# Designing an Antibody Fv Against a Phytophthora RNase H-like Domain Protein

The target is a reverse transcriptase/retrotransposon-derived, RNase H-like domain-containing protein from Phytophthora, possibly just one domain of it. All structures and outcomes here come from computation, not experiment.

Target sequence: MEYLGHDLTPEGIQPTDRTVTAVKEFPTPTDEAAVRRFVALAGYYRKFMPGFGTKLAPLTKMLRKSAEWEWGAAQEEAFLWAKTRLSMKPVLIYPDYNLPFKLTTDASKVGLGAVLSQDQGRGDQPVASVV

Starting Fv: VH: EVKLEESGGGLVQPGGSMKLSCAASGFIFDFAQLDWVRQSPEKGLEWVAEIDFELLDYATNYAESVKGRFTISRDDSRSVVYLQMNNLKPEDTGIYYCTGEQFEYWGQGTTLTVSS VL: DIVLTQSPASLAVSLGQRATISCRASESVTKSKFQKLNWFQQKAGQPPKFLIYAASTLQSGVPARFSGSGSGTDFSLIIHPVEEDDTAVYFCQQSYGDPDTFGGGTKLEIK

Here is the predicted structure of the unmutated complex.
Amino acid sequence: MEYLGHDLTPEGIQPTDRTVTAVKEFPTPTDEAAVRRFVALAGYYRKFMPGFGTKLAPLTKMLRKSAEWEWGAAQEEAFLWAKTRLSMKPVLIYPDYNLPFKLTTDASKVGLGAVLSQDQGRGDQPVASVV
Amino acid sequence: EVKLEESGGGLVQPGGSMKLSCAASGFIFDFAQLDWVRQSPEKGLEWVAEIDFELLDYATNYAESVKGRFTISRDDSRSVVYLQMNNLKPEDTGIYYCTGEQFEYWGQGTTLTVSS
Amino acid sequence: DIVLTQSPASLAVSLGQRATISCRASESVTKSKFQKLNWFQQKAGQPPKFLIYAASTLQSGVPARFSGSGSGTDFSLIIHPVEEDDTAVYFCQQSYGDPDTFGGGTKLEIK
């Protein structure tokens, strides 16, 4: 079942197959422009990817003007980590209606109006997004 | 559709201050580099300032002609980039464009005139 | 600063013919294997529009009659066949050096 760009499952709410597929099928970047596109796309899903900043550092450092192009093991590992992480379950958690919710409205750039989060003991985790 | 909408331009006297704003939508703002570029008949297109995104430490850089006078900043929650301009000079006159993603996206521009 | 010198400053070309615009950089703009040289189109009253990056790669949505070539310090933008809609000023821009710089522009008119 798809709801607000997410699938409802017994394990939680996840990004839809359509939105996750763009990251999973992204070809290995061959230039800085492709790296920028990948980082932006994967970064949209950063709430589903614990440690995003640290894990993608080999790619984001290439976006600095002084950086030389290099696609080696570190870059390949970061790229594959991002693609693999979005295939893991669960990505969204079921809401606990006895606990407070936090509304985050910084997702409007890609057609999501807001992200609803909740701290169930492990810090804020997304429970839904609103278009 | 990507949109960049600048505002805040106008007429100001030399030595004055002005703050430009640029509201952005249609692209992933939080992971984009944002720039200000200005255009005048005398100097053509001239890069002014840049600001990177959070994972690149919001790093900023400025054209030498504006260093110490201009400050670029961003508010990711509102998808807005700003240019605070102090101690304005006549040579700062021009159309100021907000740009995103290494000049891939451009706003319509807002005109700044620095004149007595 | 890396100076980009465009030639000619203006150009009048008959409909259907070839327009060639040159850009010479004061120093090489090659980083690794990549040419950090871009081309923009600016029509009257509009902001610049991104046409070509990495010297020769067309931006999505740009017609195939635009092409770019060159490496190091010498670059060309070619428009063939030229159409009425191509009346504009064309700029090269480099992103190799700090700061980013633009060429002075080349005005294209259709005879």

Numbering runs sequentially along each chain, without an antibody numbering scheme.

In the starting design, heavy-chain Ile28, Phe31, Phe53, Leu55 and Leu56 cover a largely helical target surface that includes Val39, Ala40, Phe52, Thr60 and Leu63. Heavy-chain Asp30 and Asp57 form salt bridges with target Arg46 and Arg64. The light chain holds the target loop from Lys65 to Trp69 and reaches target Asp31 and Glu32. This design is the first lead.

## 1. Heavy-chain Asp30 to Val and Phe53 to Val

Heavy-chain Asp30 pairs with target Arg46, while Phe53 rests on target Val39 and Leu63. Taken on its own, this pair of mutations appears to disfavor predicted binding strongly. No reliable pose emerges. Valine supplies neither the charge nor the ring's broad surface, so either loss could be responsible.

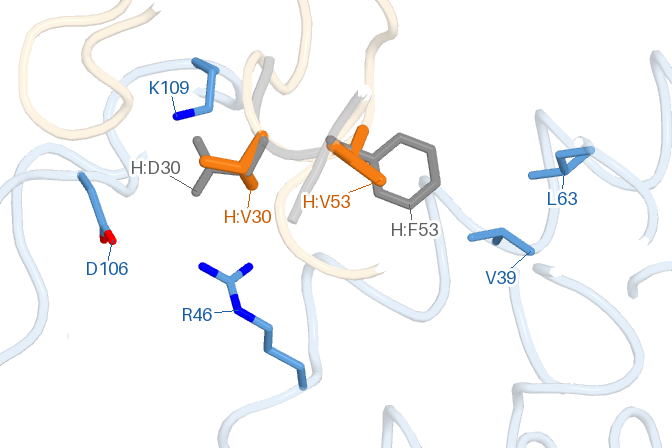
Heavy-chain Asp30 to Val and Phe53 to Val, laid onto the earlier pose near target Val39, Arg46 and Leu63, with old side chains gray, new ones orange and target residues blue. In every panel, a dashed line is a polar contact in that particular model; the discussion ignores those that don't recur across predictions.

## 2. Heavy-chain Asp52 to Glu

Heavy-chain Asp52 has no steady contact with the target. What this mutation does, basically, is boost predicted binding, and the design becomes the current lead. Glu52 forms a salt bridge with target Arg36, which also gains hydrogen bonds from heavy-chain Gln33 and Gln102. The extra methylene probably brings the same charge within reach of the arginine.

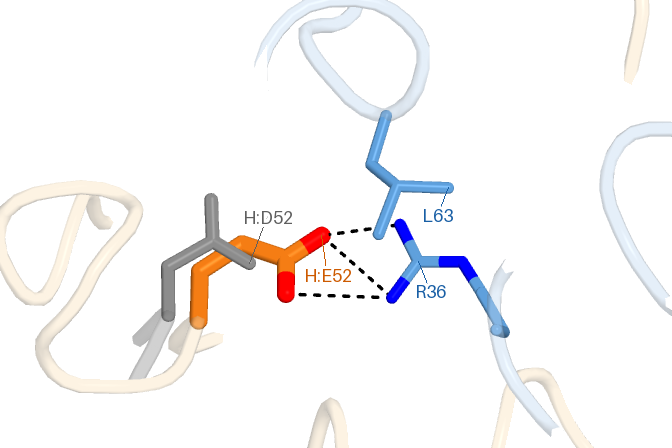
Heavy-chain Asp52 to Glu, with target Arg36 and Leu63.

## 3. Heavy-chain Asp30 to Ile and light-chain Ser32 to Leu

Heavy-chain Asp30 bridges to target Arg46 but also lies near the like-charged target Asp106. Light-chain Ser32 grazes target Glu68 and Trp69. Against the current lead, the predicted advantage goes to the lead by a wide margin. The variant cannot be placed with confidence. Any relief of repulsion may be outweighed by the lost salt bridge or by leucine's bulk.

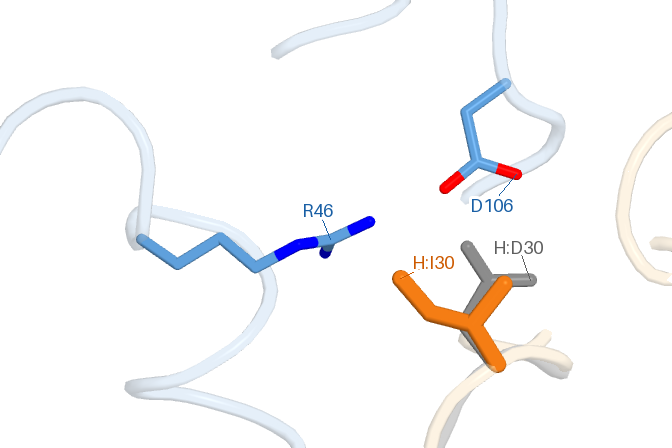
Heavy-chain Asp30 to Ile, laid onto the earlier pose, with target Arg46 and Asp106.

## 4. Heavy-chain Gly26 to Arg and Ile28 to Gln

Heavy-chain Gly26 brushes target Lys109, and Ile28 sits against target Ala40. These mutations leave the Fv a much weaker predicted binder, with no dependable pose. Arginine could repel the lysine, and glutamine gives up nonpolar surface, but the effects cannot be separated.

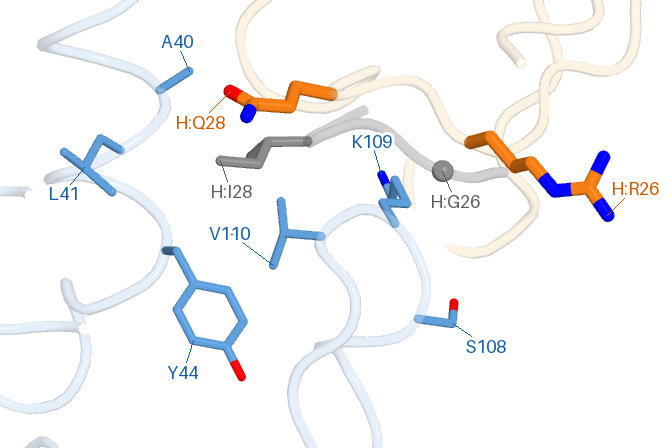
Heavy-chain Gly26 to Arg and Ile28 to Gln, with target Ala40, Tyr44 and Lys109.

## 5. Light-chain Asp98 to Tyr

Light-chain Asp98 makes no lasting target contact. What is modeled here is a ring replacing an acid, and it appears to enhance binding. The design becomes the current lead.

Tyr98 lies against target Lys65, and light-chain Ser32 gains a hydrogen bond to the backbone of target Trp69, although heavy-chain Glu50 loses its salt bridge with Lys65. Lysine has a long hydrocarbon stem, which plausibly suits an aromatic neighbor.

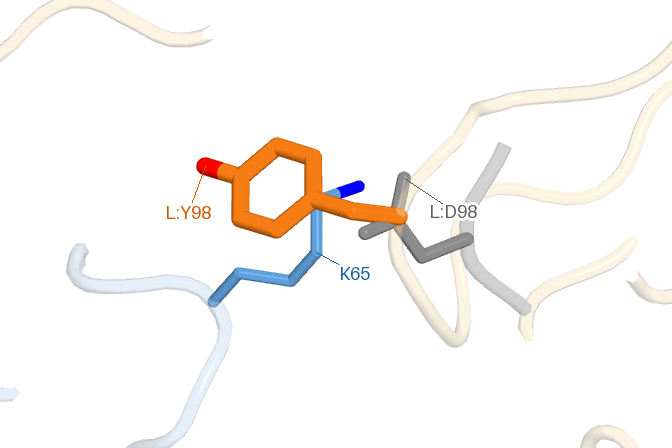
Light-chain Asp98 to Tyr, with target Lys65.

## 6. Heavy-chain Phe27 to Trp and Gln102 to Tyr

Heavy-chain Phe27 only skims target Lys109, whereas Gln102 leans on target Arg36 and hydrogen-bonds to it and to target Glu32. When these mutations enter the current lead, predicted binding declines sharply. No trustworthy pose results. Both side chains grow, so crowding is possible, as is loss of the glutamine's hydrogen bonds.

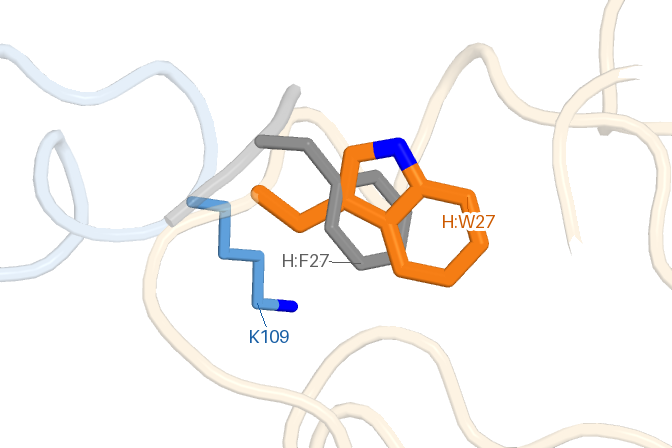
Heavy-chain Phe27 to Trp, with target Lys109.

## 7. Heavy-chain Ile28 to Asn

Heavy-chain Ile28 makes a nonpolar contact with target Ala40. Taken on its own, this mutation appears to disfavor predicted binding heavily. Asn28 hydrogen-bonds to the Ala40 backbone, but in this setting the bond apparently fails to repay the lost packing and the cost of stripping water from an amide.

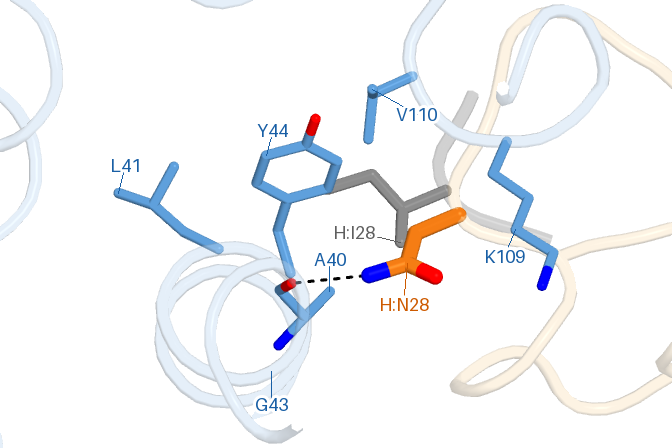
Heavy-chain Ile28 to Asn, with target Ala40, Leu41 and Tyr44.

## 8. Light-chain Phe34 to Ile and Tyr98 to Asn

Light-chain Phe34 spans target Thr30, Asp31 and Trp69, and Tyr98 flanks target Lys65. What these mutations do, basically, is greatly reduce predicted binding.

The pose moves, with Ile34 retaining only Asp31 and Asn98 scarcely reaching Lys65. Heavy-chain Glu50 regains its salt bridge, but light-chain Lys31 and Ser32 lose hydrogen bonds to the target loop. One or both rings probably help seat the light chain.

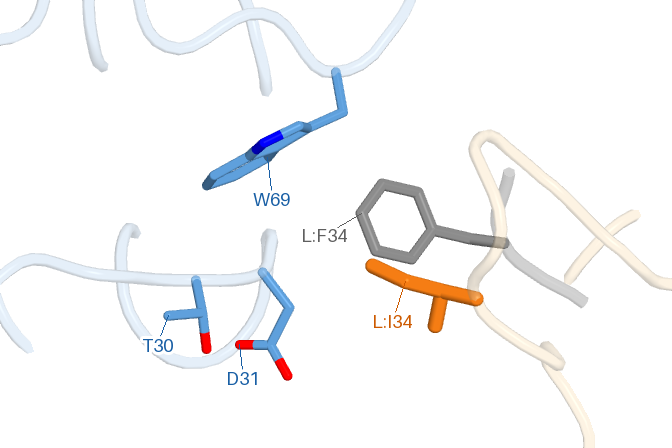
Light-chain Phe34 to Ile, with target Thr30, Asp31 and Trp69.

## 9. Heavy-chain Phe27 to Leu and Leu56 to Phe, light-chain Tyr96 to Phe

Heavy-chain Leu56 nestles against target Thr60 and Arg64. Heavy-chain Phe27 and light-chain Tyr96 lightly touch target Lys109 and Lys65, respectively. Against the current lead, the prediction overwhelmingly favors the lead. The variant has no well-defined pose, and the contacts do not explain which of these modest changes matters.

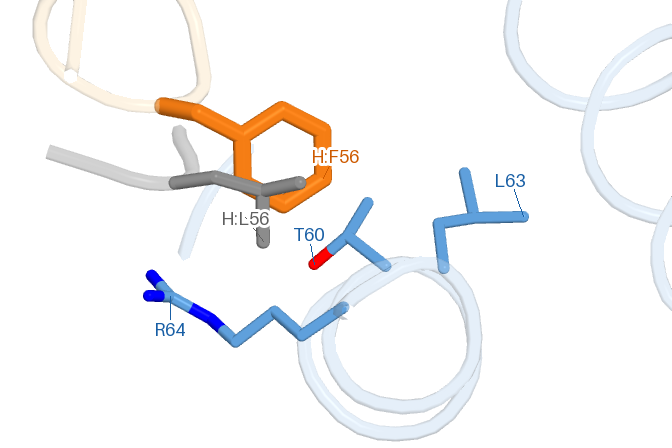
Heavy-chain Leu56 to Phe, with target Thr60, Leu63 and Arg64.

## 10. Heavy-chain Leu56 to Tyr and light-chain Gly97 to Trp

Heavy-chain Leu56 contacts target Thr60 and Arg64, and light-chain Gly97 just reaches target Lys65. These mutations leave the Fv a far weaker predicted binder, without a credible pose. Either ring may be too large, and replacing glycine may also strain its loop.

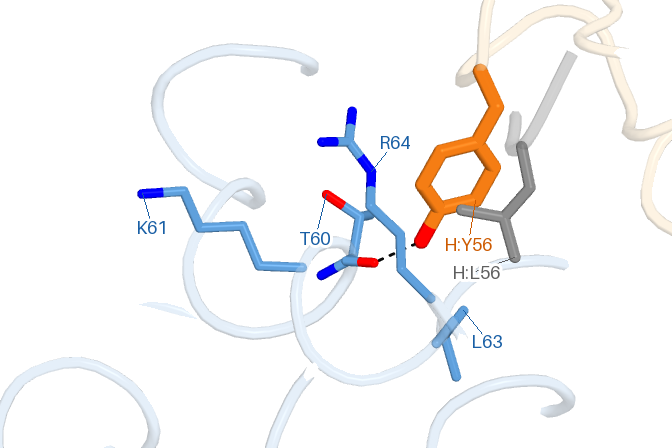
Heavy-chain Leu56 to Tyr, with target Thr60, Leu63 and Arg64.

## 11. Heavy-chain Ile28 to Asn and Gln33 to Asn, light-chain Ser95 to Tyr

Heavy-chain Ile28 rests on target Ala40, and Gln33 grazes target Arg36. The backbone of light-chain Ser95 hydrogen-bonds to target Lys65. What is modeled here is all three mutations together, and they appear to enhance binding. The design becomes the current lead.

The Fv settles into a shifted pose. Asn28 hydrogen-bonds to the Ala40 backbone and also packs against target Tyr44, bonding to it through its own backbone. Asn33 hydrogen-bonds to the backbone of target Leu63, while Tyr95 hardly meets Lys65. Heavy-chain Glu52 switches its salt bridge from target Arg36 to Arg64, and heavy-chain Phe53 takes over target Thr60 from Leu56.

Asn28 alone fares badly in design 7, so its effect seems to depend on its companions and the pose. No single mutation can take the credit.

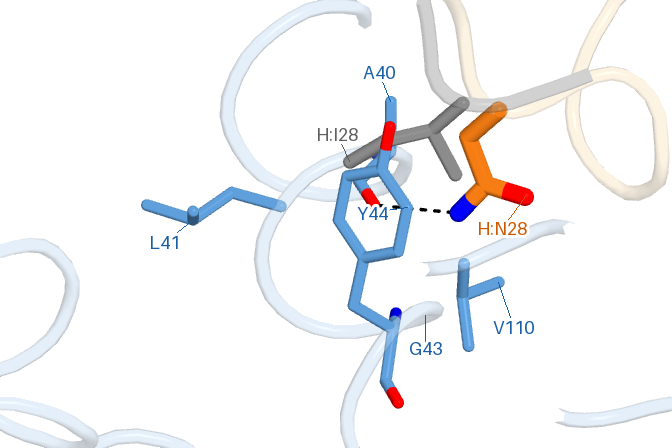
Heavy-chain Ile28 to Asn, with target Ala40, Gly43 and Tyr44.

## 12. Heavy-chain Glu101 to Phe and light-chain Tyr96 to Lys

Heavy-chain Glu101 lies against target Arg36, and light-chain Tyr96 brushes target Lys65. When these mutations enter the current lead, predicted binding improves, and both are carried forward.

Phe101 spreads over target Arg36, Arg37 and Ala40, while Lys96 remains a marginal contact. Heavy-chain Glu104 gains a salt bridge with target Arg37, and light-chain Lys31 hydrogen-bonds to the backbone of target Ser66. A ring can suit arginine's flat surface, but this design does not isolate its contribution.

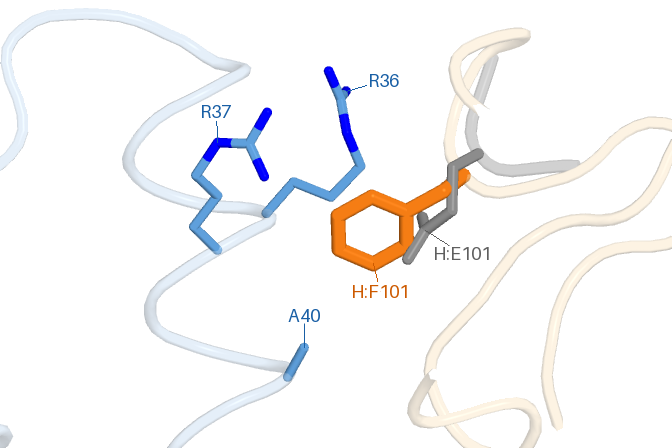
Heavy-chain Glu101 to Phe, with target Arg36, Arg37 and Ala40.

## 13. Heavy-chain Leu56 to Phe

Heavy-chain Leu56 now sits on target Leu63 and Arg64. Taken on its own, this mutation appears to disfavor predicted binding. Phe56 contacts target Thr60 and Arg64, and light-chain Tyr95 gains a backbone hydrogen bond to target Lys65. However, heavy-chain Asn33 loses its bond to Leu63, and heavy-chain Leu55 leaves target Gly53. The ring probably displaces its neighbors, consistent with designs 9 and 10.

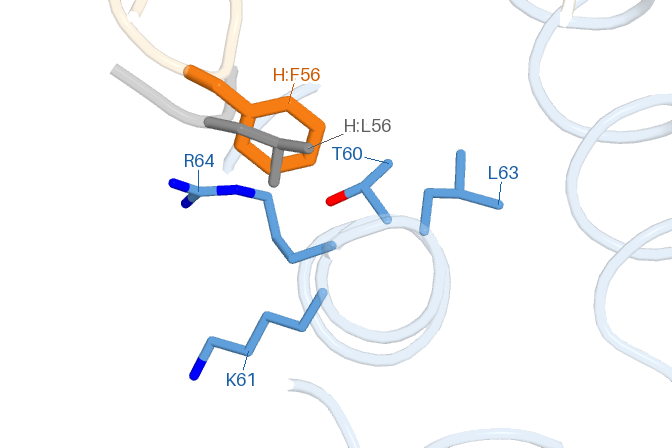
Heavy-chain Leu56 to Phe, with target Thr60, Leu63 and Arg64.

## 14. Heavy-chain Phe101 to Asn

Heavy-chain Phe101 covers target Arg36, Arg37 and Ala40. What this mutation does, basically, is leave predicted binding about as it was, and the lead stays. Asn101 keeps only Arg36, and the salt bridge from heavy-chain Glu104 to Arg37 disappears. These extra contacts seem dispensable, so the gain in design 12 may come from removing Glu101 or from the light-chain mutation.

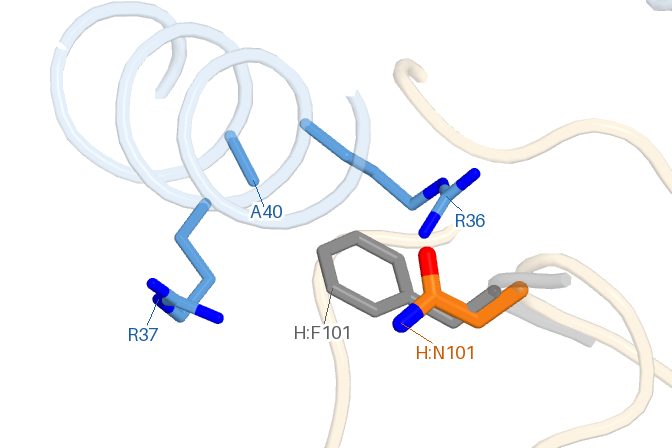
Heavy-chain Phe101 to Asn, with target Arg36, Arg37 and Ala40.

## 15. Heavy-chain Asn28 to Ile, Asn33 to Lys and Phe101 to Glu

Heavy-chain Asn28 and Asn33 hydrogen-bond to the backbones of target Ala40 and Leu63, and Phe101 lies over target Arg36, Arg37 and Ala40. Against the current lead, the predicted advantage goes to the lead.

Ile28 contacts target Ala40 and Leu41, Lys33 skims Arg36, and Glu101 finds no steady partner. Some earlier contacts return, including the salt bridge from heavy-chain Glu52 to Arg36. Lost backbone bonds or a lysine beside an arginine could explain the decline.

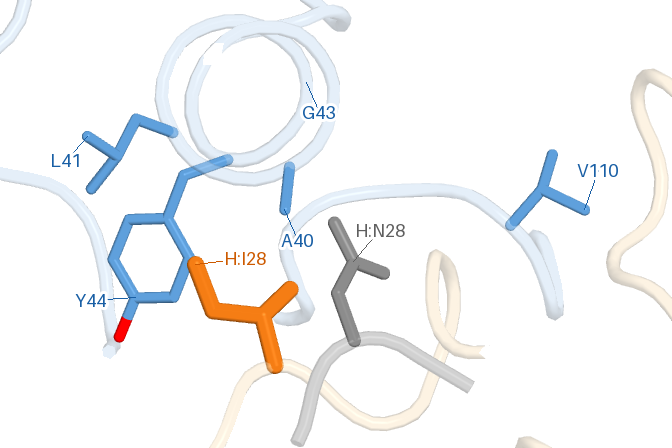
Heavy-chain Asn28 to Ile, with target Ala40, Leu41 and Tyr44.

## What this target wants from a binder

Design 12 is the best overall, with a confidently modeled interface and far better predicted binding than the start. It carries heavy-chain Asn28, Asn33, Glu52 and Phe101, and light-chain Tyr95, Lys96 and Tyr98.

Final Fv: VH: EVKLEESGGGLVQPGGSMKLSCAASGFNFDFANLDWVRQSPEKGLEWVAEIEFELLDYATNYAESVKGRFTISRDDSRSVVYLQMNNLKPEDTGIYYCTGFQFEYWGQGTTLTVSS VL: DIVLTQSPASLAVSLGQRATISCRASESVTKSKFQKLNWFQQKAGQPPKFLIYAASTLQSGVPARFSGSGSGTDFSLIIHPVEEDDTAVYFCQQYKGYPDTFGGGTKLEIK

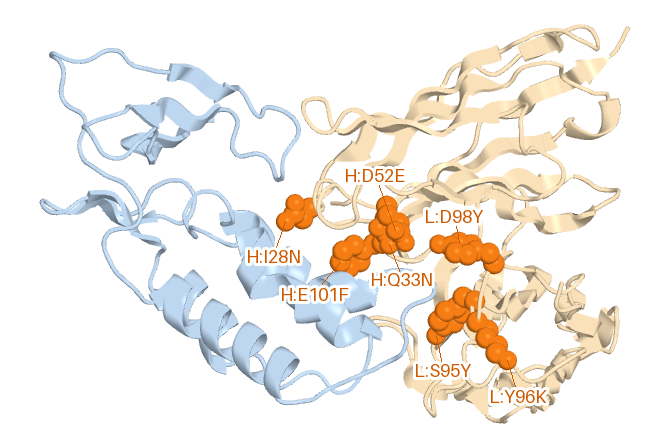
The final complex, with the target pale blue, the binder pale orange and side chains that differ from the start as orange spheres.

The predictions favor acids that reach the target's basic residues. Heavy-chain Glu52 and Asp57 meet target Arg64, and heavy-chain Glu54 meets target Arg46. Heavy-chain Asp35 and Glu50 join light-chain Asp100 around target Lys65. Among these, only Glu52 is tested alone.

The favored design keeps heavy-chain Phe31, Phe53, Leu55 and Leu56 against the target surface around Phe52, Thr60 and Leu63. It places light-chain Phe34 on target Trp69 and Tyr98 on target Lys65, with light-chain Lys31 and Ser32 hydrogen-bonding along that loop. Asparagines at heavy-chain positions 28 and 33 reach the target backbone and are favored together with light-chain Tyr95. Heavy-chain position 101 accepts either phenylalanine or asparagine.

The predictions argue against a ring at heavy-chain position 56 and against introducing heavy-chain Asn28 alone. Less certainly, since these changes come in combinations, they discourage nonpolar replacements for heavy-chain Asp30, shrinking the interface aromatics at heavy-chain position 53 or light-chain positions 34 and 98, and adding bulk at heavy-chain positions 26, 27 and 102 or light-chain positions 32 and 97.